Changing a minibinder against a DUF4382 domain-containing protein

The target is a DUF4382 domain-containing protein from the Bacteroidota/Chlorobiota group.

Target sequence: MSTMQRLLRYAGSGLLALALASCAEETGPETTVVNAKVDGVLFTSQVVTNLHATSSLRFTAVQAATSDTIVIDMPKIQGTGSLVIGGKGGVVAEYRAPGKYFTSIDTLNSVQGSVELSQFDDKGAVGIFTFQAYQNKDANGEIVVVNEGSFSIKF

Starting binder sequence: SEEKIRVLREFIAVFRKAIETEDFAEAMANLAEILQENEDLSFKTLNVVFEVRKVIKKEMKKGTEEGKRIIKEAASEGIAKLEALLEAAKAQ

In silico complex, binder last:
Amino acid sequence: MSTMQRLLRYAGSGLLALALASCAEETGPETTVVNAKVDGVLFTSQVVTNLHATSSLRFTAVQAATSDTIVIDMPKIQGTGSLVIGGKGGVVAEYRAPGKYFTSIDTLNSVQGSVELSQFDDKGAVGIFTFQAYQNKDANGEIVVVNEGSFSIKF
Amino acid sequence: SEEKIRVLREFIAVFRKAIETEDFAEAMANLAEILQENEDLSFKTLNVVFEVRKVIKKEMKKGTEEGKRIIKEAASEGIAKLEALLEAAKAQ
């Protein structure tokens, strides 16, 4: 069963993210890449480290040209599907740039984003994400918005 | 689903009230409450809400009449996008 049938259900997912997801489910990711738009600016990384276990994944994606960094920490994965960033699930997202550090953690535990996993197994992880994050854990501080996120990570 | 339709309507109502009353602090509090109470939100819905929320927060700090106009424009654009998502959800 190809990922193309799932992508039609998704309606409105980014074409690039859908193409990456559709290639991965049968054999696992061939290569590792993370893409996003950070406040509307393209972010692309092939310098991705990951720490994974049977039910968890933390990846750190560095855009080599800028050293800008996206981190997503998913400490409790229960198969494919949706994970909430913020809220009660413990998923945390970060965006780092020179001299700046943004985190999805806030004092209200409100939803700050989500991850939709289409694959998570011994071969790799594939999914899409979006989030907002605050500078210095300060809800009154500067915000970054990360949209159109996608990852394909070979283990 | 009925849950996705309900939540879209809640966000739209917050933006409409913000435009009408210009009480942007109340709008921010209402958005946070919806985000705390609902964990199954679509990517497209979150994209719209986060962009409008960022504009509200940025322009509220300035406290200017131009900032109010910018917020109301962003909220109006957000409503249009959320209404499109609402119609798509109803067609499913």
């Amino acid at each position: 069963m190809s990922t193309m049938q799932r992508l039609l259900r998704y309606a409105g997912s980014g074409l690039l993210a859908l193409a990456l997801a559709s290639c991965a489910e049968e054999t696992g990711p061939e290569t590792t890449v993370v893409n996003a738009k950070v406040d509307g600016v393209l972010f692309t990384s092939q310098v991705v480290t990951n720490l994974h276990a049977t039910s968890s994944l933390r990846f750190t994606a560095v855009q080599a040209a800028t050293s800008d960094t996206i981190v997503i920490d998913m400490p409790k994965i229960q198969g494919t599907g949706s994970l909430v960033i913020g809220g009660k699930g413990g998923v945390v997202a970060e965006y780092r740039a020179p001299g700046k550090y943004f985190t999805s953690i806030d004092t209200l535990n409100s939803v700050q984003g989500s991850v939709e996993l289409s694959q998570f197994d011994d071969k790799g992880a594939v999914g899409i994400f979006t989030f907002q994050a605050y500078q210095n854990k300060d809800a009154n501080g500067e915000i970054v918005v990360v949209n159109e996120g996608s990852f394909s990570i070979k283990f | 689903s009925e849950e996705k339709i309900r939540v879209l309507r809640e966000f739209i109502a917050v933006f409409r009230k913000a435009i009408e009353t210009e009480d942007f602090a109340e709008a921010m509090a209402n958005l946070a409450e919806i985000l705390q109470e609902n964990e199954d939100l679509s990517f497209k819905t979150l994209n719209v809400v986060f962009e409008v929320r960022k504009v509200i927060k940025k322009e509220m700090k300035k406290g200017t009449e131009e900032g109010k106009r910018i917020i109301k424009e962003a909220a109006s654009e957000g409503i249009a996008k959320l209404e499109a998502l609402l119609e798509a959800a109803k067609a499913q």

Nothing here is measured in a lab: every structure and every outcome is a computer prediction.

Round 1 makes the changes Q36->W/F50->V in the starting binder. Q36, in helix 2, rests against the target's L108 and S110, while F50, in helix 3, covers its strand residues Q112, G113, F131 and Q132. Relative to the start, the pair is predicted to be detrimental to binding. The variant cannot be placed reliably on the target, and neither change can be blamed alone. The starting design remains the running best.

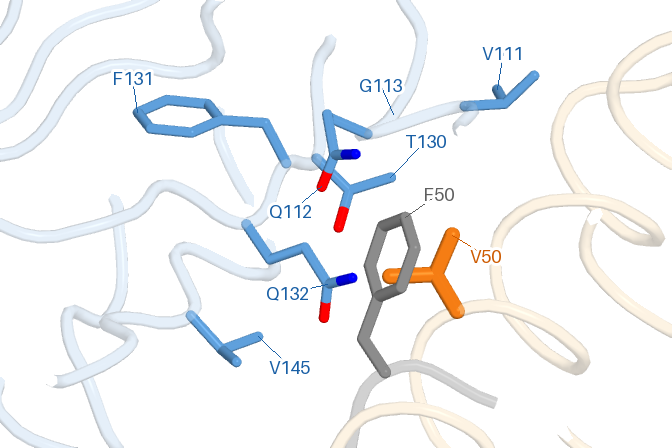
F50->V is shown near target Q112, G113, F131 and Q132, with the old side chain gray, the new one orange and target residues blue. In every panel, a dashed line is a polar contact in that particular model; the description keeps to bonds found in a majority of the models.

Round 2 tries F50->T alone, replacing the ring that lies across those target strands with a small polar side chain. The predicted outcome for binding is a decline. The new contacts are uncertain, but threonine probably covers too little of the surface.

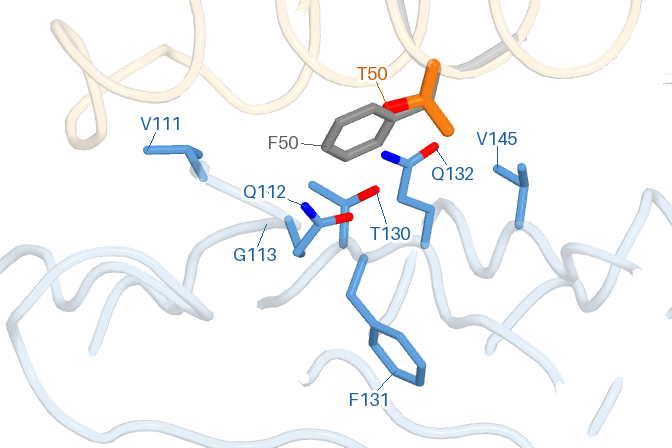
F50->T is overlaid on the earlier pose, beside target Q112, G113, F131 and Q132.

Round 3 tests F50->L, offering a nonaromatic hydrophobic side chain to the same patch around target G113 and F131. The variant's predicted affinity decreases. No dependable pose emerges, though the result suggests that hydrophobicity alone is insufficient. Glycine leaves a strand's backbone exposed, and a flat ring may lie on it better than a branched chain.

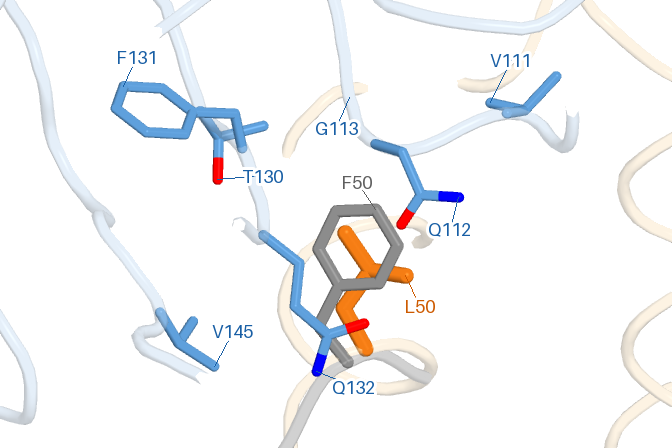
F50->L is shown with target Q112, G113, F131 and Q132.

Round 4 combines Q36->S/N38->L. The binder's Q36 touches target L108 and S110, and its loop residue N38 only grazes target V111. With the running best as reference, computed affinity falls. The binder's placement is uncertain, so contacts cannot tell us which change is responsible.

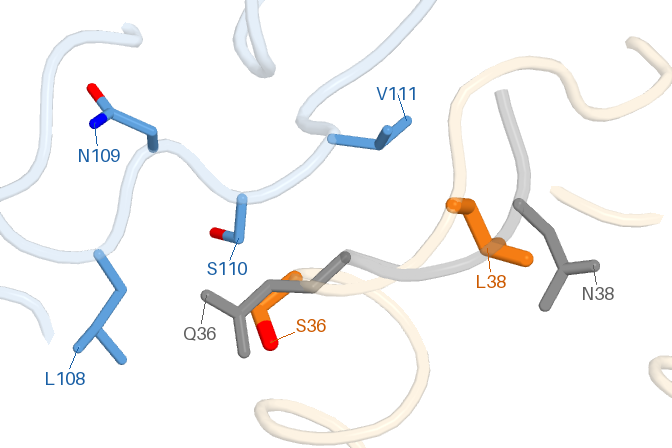
Q36->S/N38->L is shown beside target L108, N109, S110 and V111.

Round 5 makes N38->E, putting a negative charge where the binder just brushes target V111. The change is predicted to be neutral for binding and is not kept. Glutamate makes equally little contact, which may be why it is tolerated.

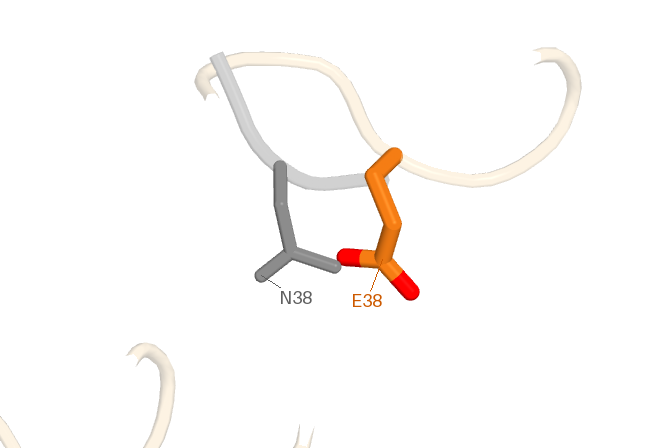
N38->E is shown, with no target residue near enough to draw.

Round 6 introduces L35->W in helix 2. L35 leans on target V111, and the two residues share a hydrogen bond between their backbones. The modelled result is weaker binding. There is no trustworthy pose to inspect, but the bulky indole might keep those backbones from meeting.

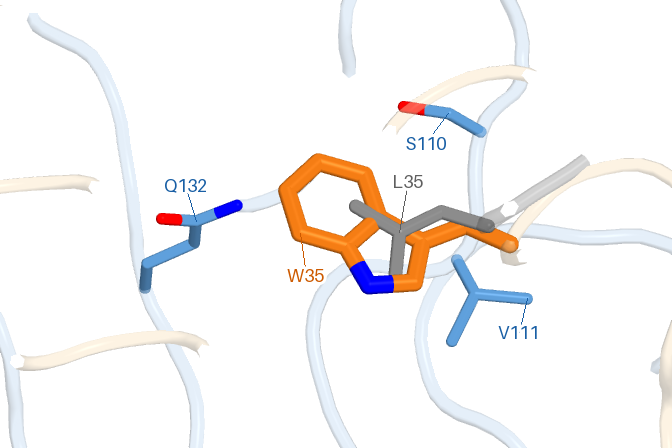
L35->W is shown near target S110, V111 and Q132.

Round 7 tries F50->K, swapping the ring over target G113 and F131 for a flexible, charged chain. This variant's computed affinity drops, and its position on the target is unresolved. Threonine, leucine and lysine now all point toward a need for a broad, flat side chain here.

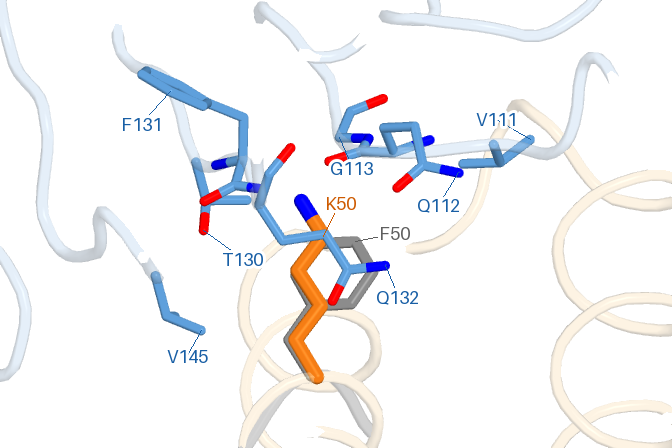
F50->K is overlaid on the earlier pose, beside target Q112, G113, F131 and Q132.

Round 8 makes N47->D in helix 3, where the asparagine forms a hydrogen bond with target T130 and touches target N147. Predicted affinity increases greatly, and this variant becomes the running best. D47 keeps the bond to T130 without the N147 contact, and the binder's Q36 loses its packing against target L108. These contacts do not explain the gain, although a charged carboxylate may accept a stronger hydrogen bond from threonine than an amide does.

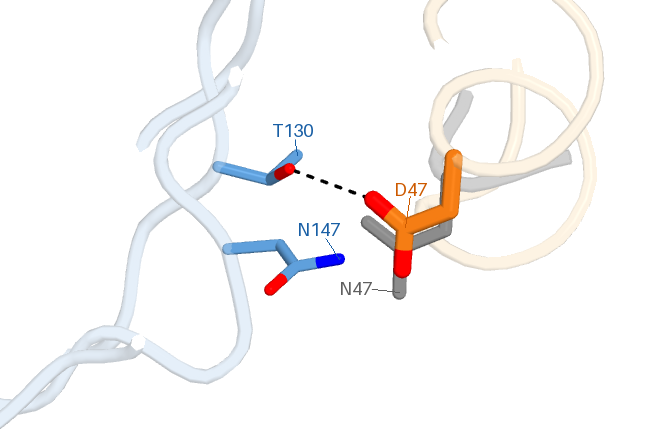
N47->D is shown with target T130 and N147.

Round 9 adds R53->Q, further along helix 3. In the running best, R53 forms hydrogen bonds with target Q132 and Y134. The change is predicted to be highly beneficial for binding and is carried forward with D47. Q53 retains only the bond to Q132, while the binder's K54 gains packing against target D39. A shorter, neutral side chain may be easier to hold in place and to strip of water, outweighing the lost bond.

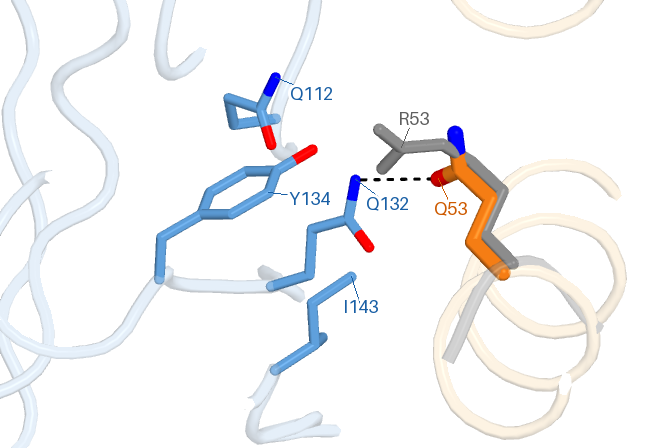
R53->Q is shown among target Q112, Q132, Y134 and I143.

Round 10 tests Q53->Y, replacing the glutamine just bonded to target Q132. The predicted outcome is a steep decline in binding. Tyrosine lies against target I143 and makes no bond to Q132. Nonpolar contact seems a poor substitute for a well-placed polar partner at this position.

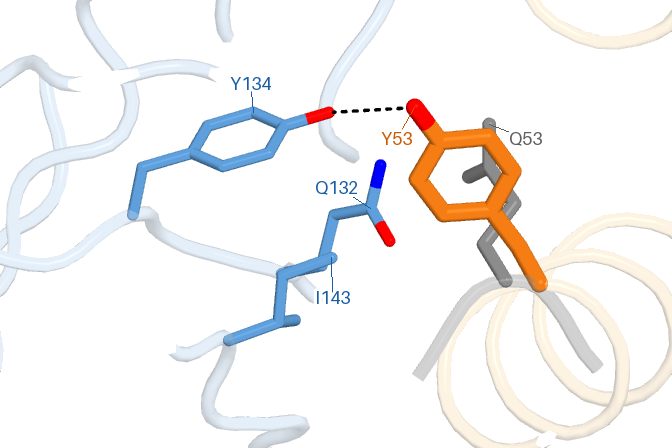
Q53->Y is shown with target Q132, Y134 and I143.

Round 11 reverses a charge in helix 3 with K54->E. The lysine lies along target D39, I143 and V145 and forms a salt bridge with D39. The variant's modelled affinity decreases. E54 still touches D39 and V145, but now brings two negative charges together. Several contacts shift elsewhere, yet trading attraction for repulsion is the likeliest cause.

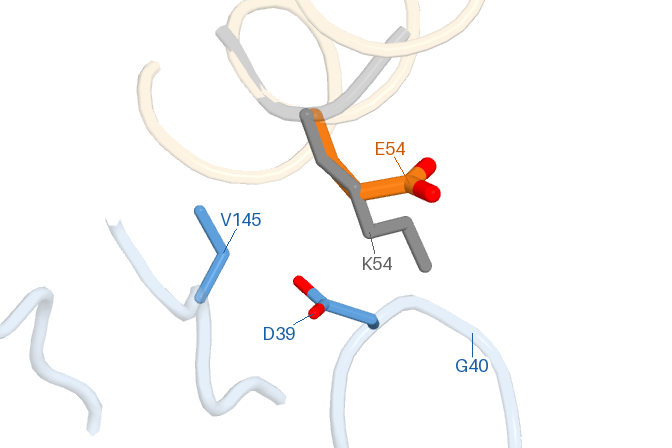
K54->E is shown near target D39, G40 and V145, with the old binder overlaid on the new pose.

Round 12 pairs F43->Y/K57->T, both in helix 3. F43 spans target S114, V115, E116, I128, F129 and T130, while K57 touches target I143 and bonds to the backbone of target A139. Against the running best, predicted affinity falls sharply. Y43 gains a backbone hydrogen bond with S114 but packs against only E116, I128 and T130, and T57 keeps just the I143 contact. The added hydroxyl may unseat the ring, though the two changes are not tested separately.

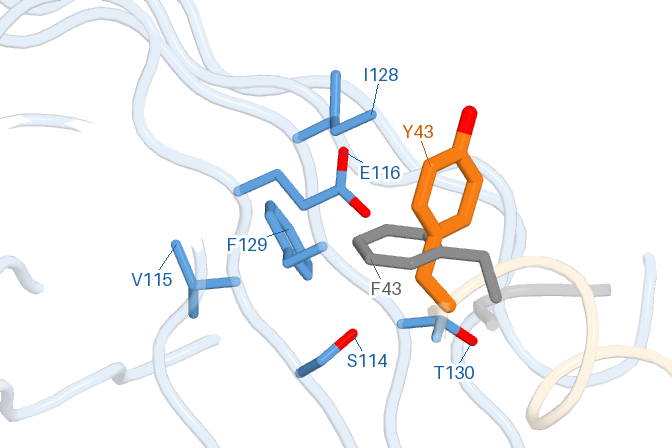
F43->Y is shown with target S114, V115, E116, I128, F129 and T130.

Round 13 makes D47->N, restoring the original residue at the position bonded to target T130. The change is expected to be strongly detrimental to binding. The hydrogen bond survives, but the binder's L46 loses contact with target V111 and T130, and its K54 no longer packs against target D39. Together with round 8, this suggests that the carboxylate matters beyond the mere presence of a bond.

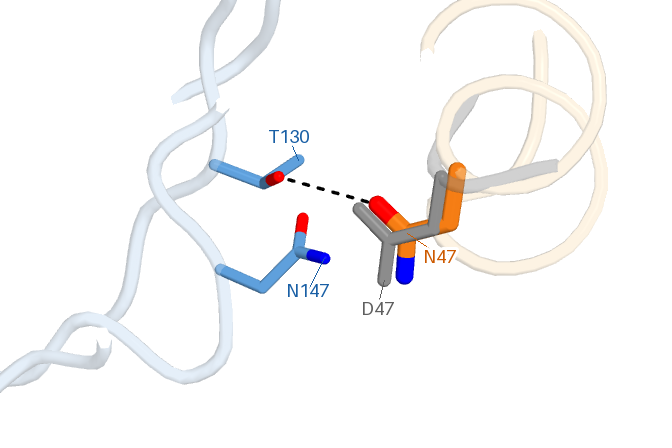
D47->N is shown beside target T130 and N147.

Round 14 applies F50->H/K54->R. F50 now covers target V145 as well as its original patch, and K54 holds the salt bridge to target D39. The computed outcome is a large loss of affinity. H50 forms hydrogen bonds with target T130 and the backbone of target Q112, but leaves G113. R54 touches target D39 and V145 without a salt bridge, and the binder's L35 loses its packing against target V111. Either the more polar ring or the missing charge pair could account for the result.

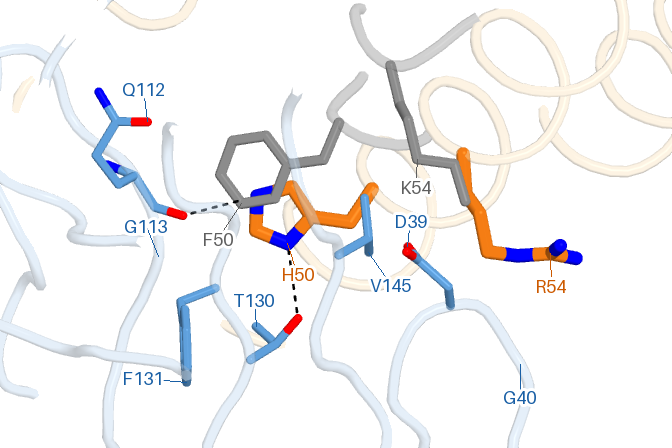
F50->H/K54->R is shown with target D39, Q112, G113, T130, F131 and V145.

Round 15 applies A32->R/K57->S. A32, in helix 2, scarcely reaches target L108 and S110, while K57 contacts target I143 and the backbone of target A139. The variant's predicted affinity increases, and both changes join the running best. R32 extends to L108 and A139, and S57 keeps I143 while bonding to the backbone of target G141. The pair may hold these two target loops more effectively, but neither change can take the credit alone.

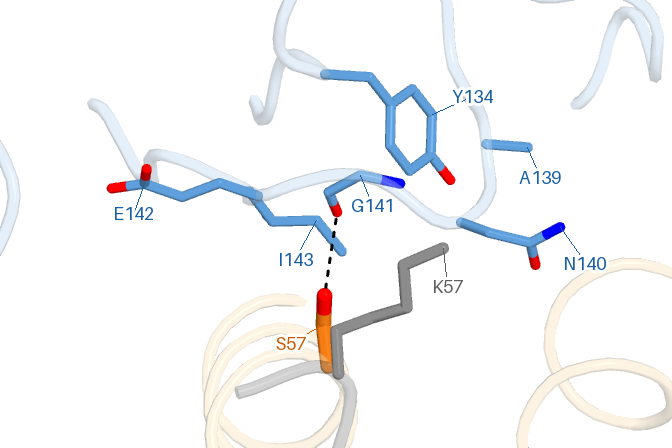
K57->S is shown near target A139, N140, G141 and I143.

Round 16 tries R32->K, exchanging the arginine against target L108 and A139 for another long, positive side chain. Predicted affinity is maintained, so R32 stays. Lysine also touches L108 and forms a hydrogen bond with the A139 backbone, suggesting that arginine's particular head group is not essential.

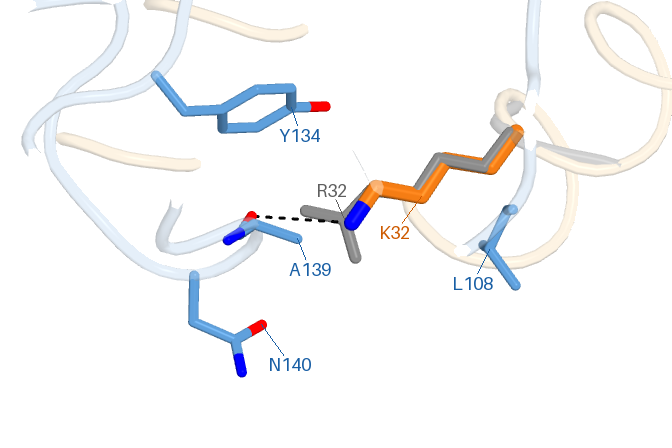
R32->K is shown with target L108, Y134, A139 and N140.

Round 17 makes L35->I/K61->R. L35 has both packing and a backbone bond with target V111, and K61, in helix 3, bonds to the backbone of target N140. The pair is predicted to be very harmful to binding. I35 keeps the packing but loses the bond, and R61 switches to the backbone of target G141. The binder's Q36 trades target L108 and S110 for V111, and its E39 loses a bond to the backbone of target K88. Isoleucine branches close to the backbone and may disturb this region, although R61 could also contribute.

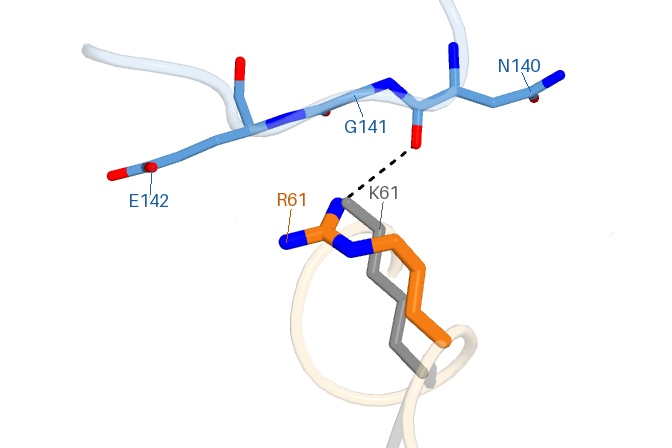
K61->R is shown beside target N140, G141 and E142.

Round 18 combines E39->M/F50->L. The binder's loop residue E39 touches target V84 and V111 and bonds to the backbone of target K88, while F50 covers its strand patch. The modelled outcome is a large decline in binding. M39 retains only V84, L50 reaches only target F131 and Q132, and the binder's S57 loses target G141 and I143. The shrunken contact of leucine fits round 3, though methionine may add to the loss.

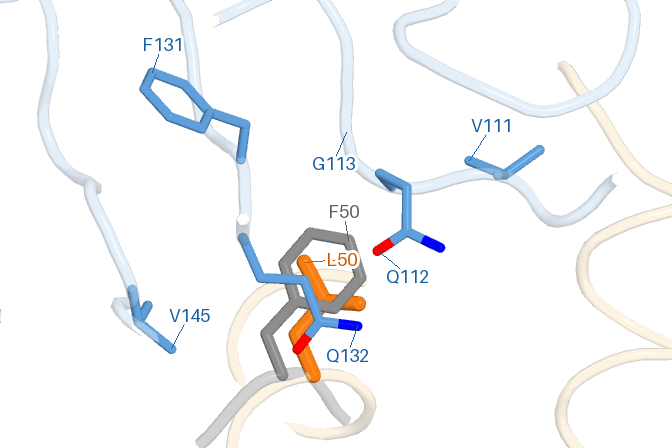
F50->L is shown among target Q112, G113, F131, Q132 and V145.

The best design overall comes from round 15 and carries A32->R/N47->D/R53->Q/K57->S. Its interface is modelled with confidence, and it is predicted to bind far better than the start.

Final binder sequence: SEEKIRVLREFIAVFRKAIETEDFAEAMANLREILQENEDLSFKTLDVVFEVQKVISKEMKKGTEEGKRIIKEAASEGIAKLEALLEAAKAQ

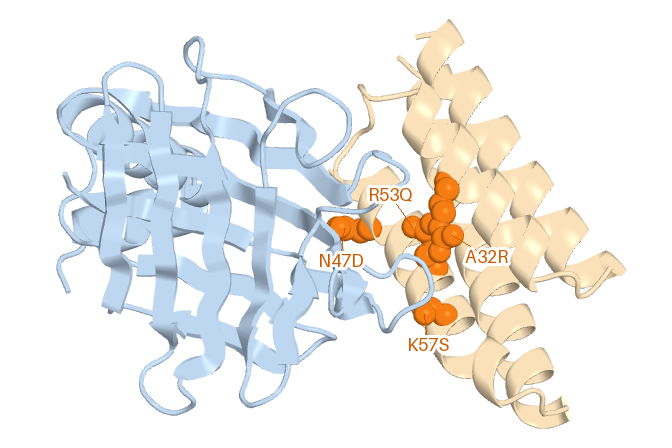
The whole final complex is shown with the target pale blue, the binder pale orange and the side chains that differ from the start as orange spheres.

The predictions favor a binder that lays helix 3 across the target's strands. They call for phenylalanine at binder position 50, over target G113 and F131, and probably at 43 as well. The largest predicted gains come from modest polar changes: aspartate at 47 facing target T130, and glutamine at 53 facing target Q132. Lysine at 54 supplies a positive partner for target D39. Toward the edges, the predictions favor leucine at 35, with its backbone bond to target V111, and arginine or lysine at 32 in combination with serine at 57, while position 38 tolerates glutamate. They weigh against small, branched or charged side chains at 50, asparagine at 47, arginine or tyrosine at 53, a negative charge at 54 and tryptophan at 35.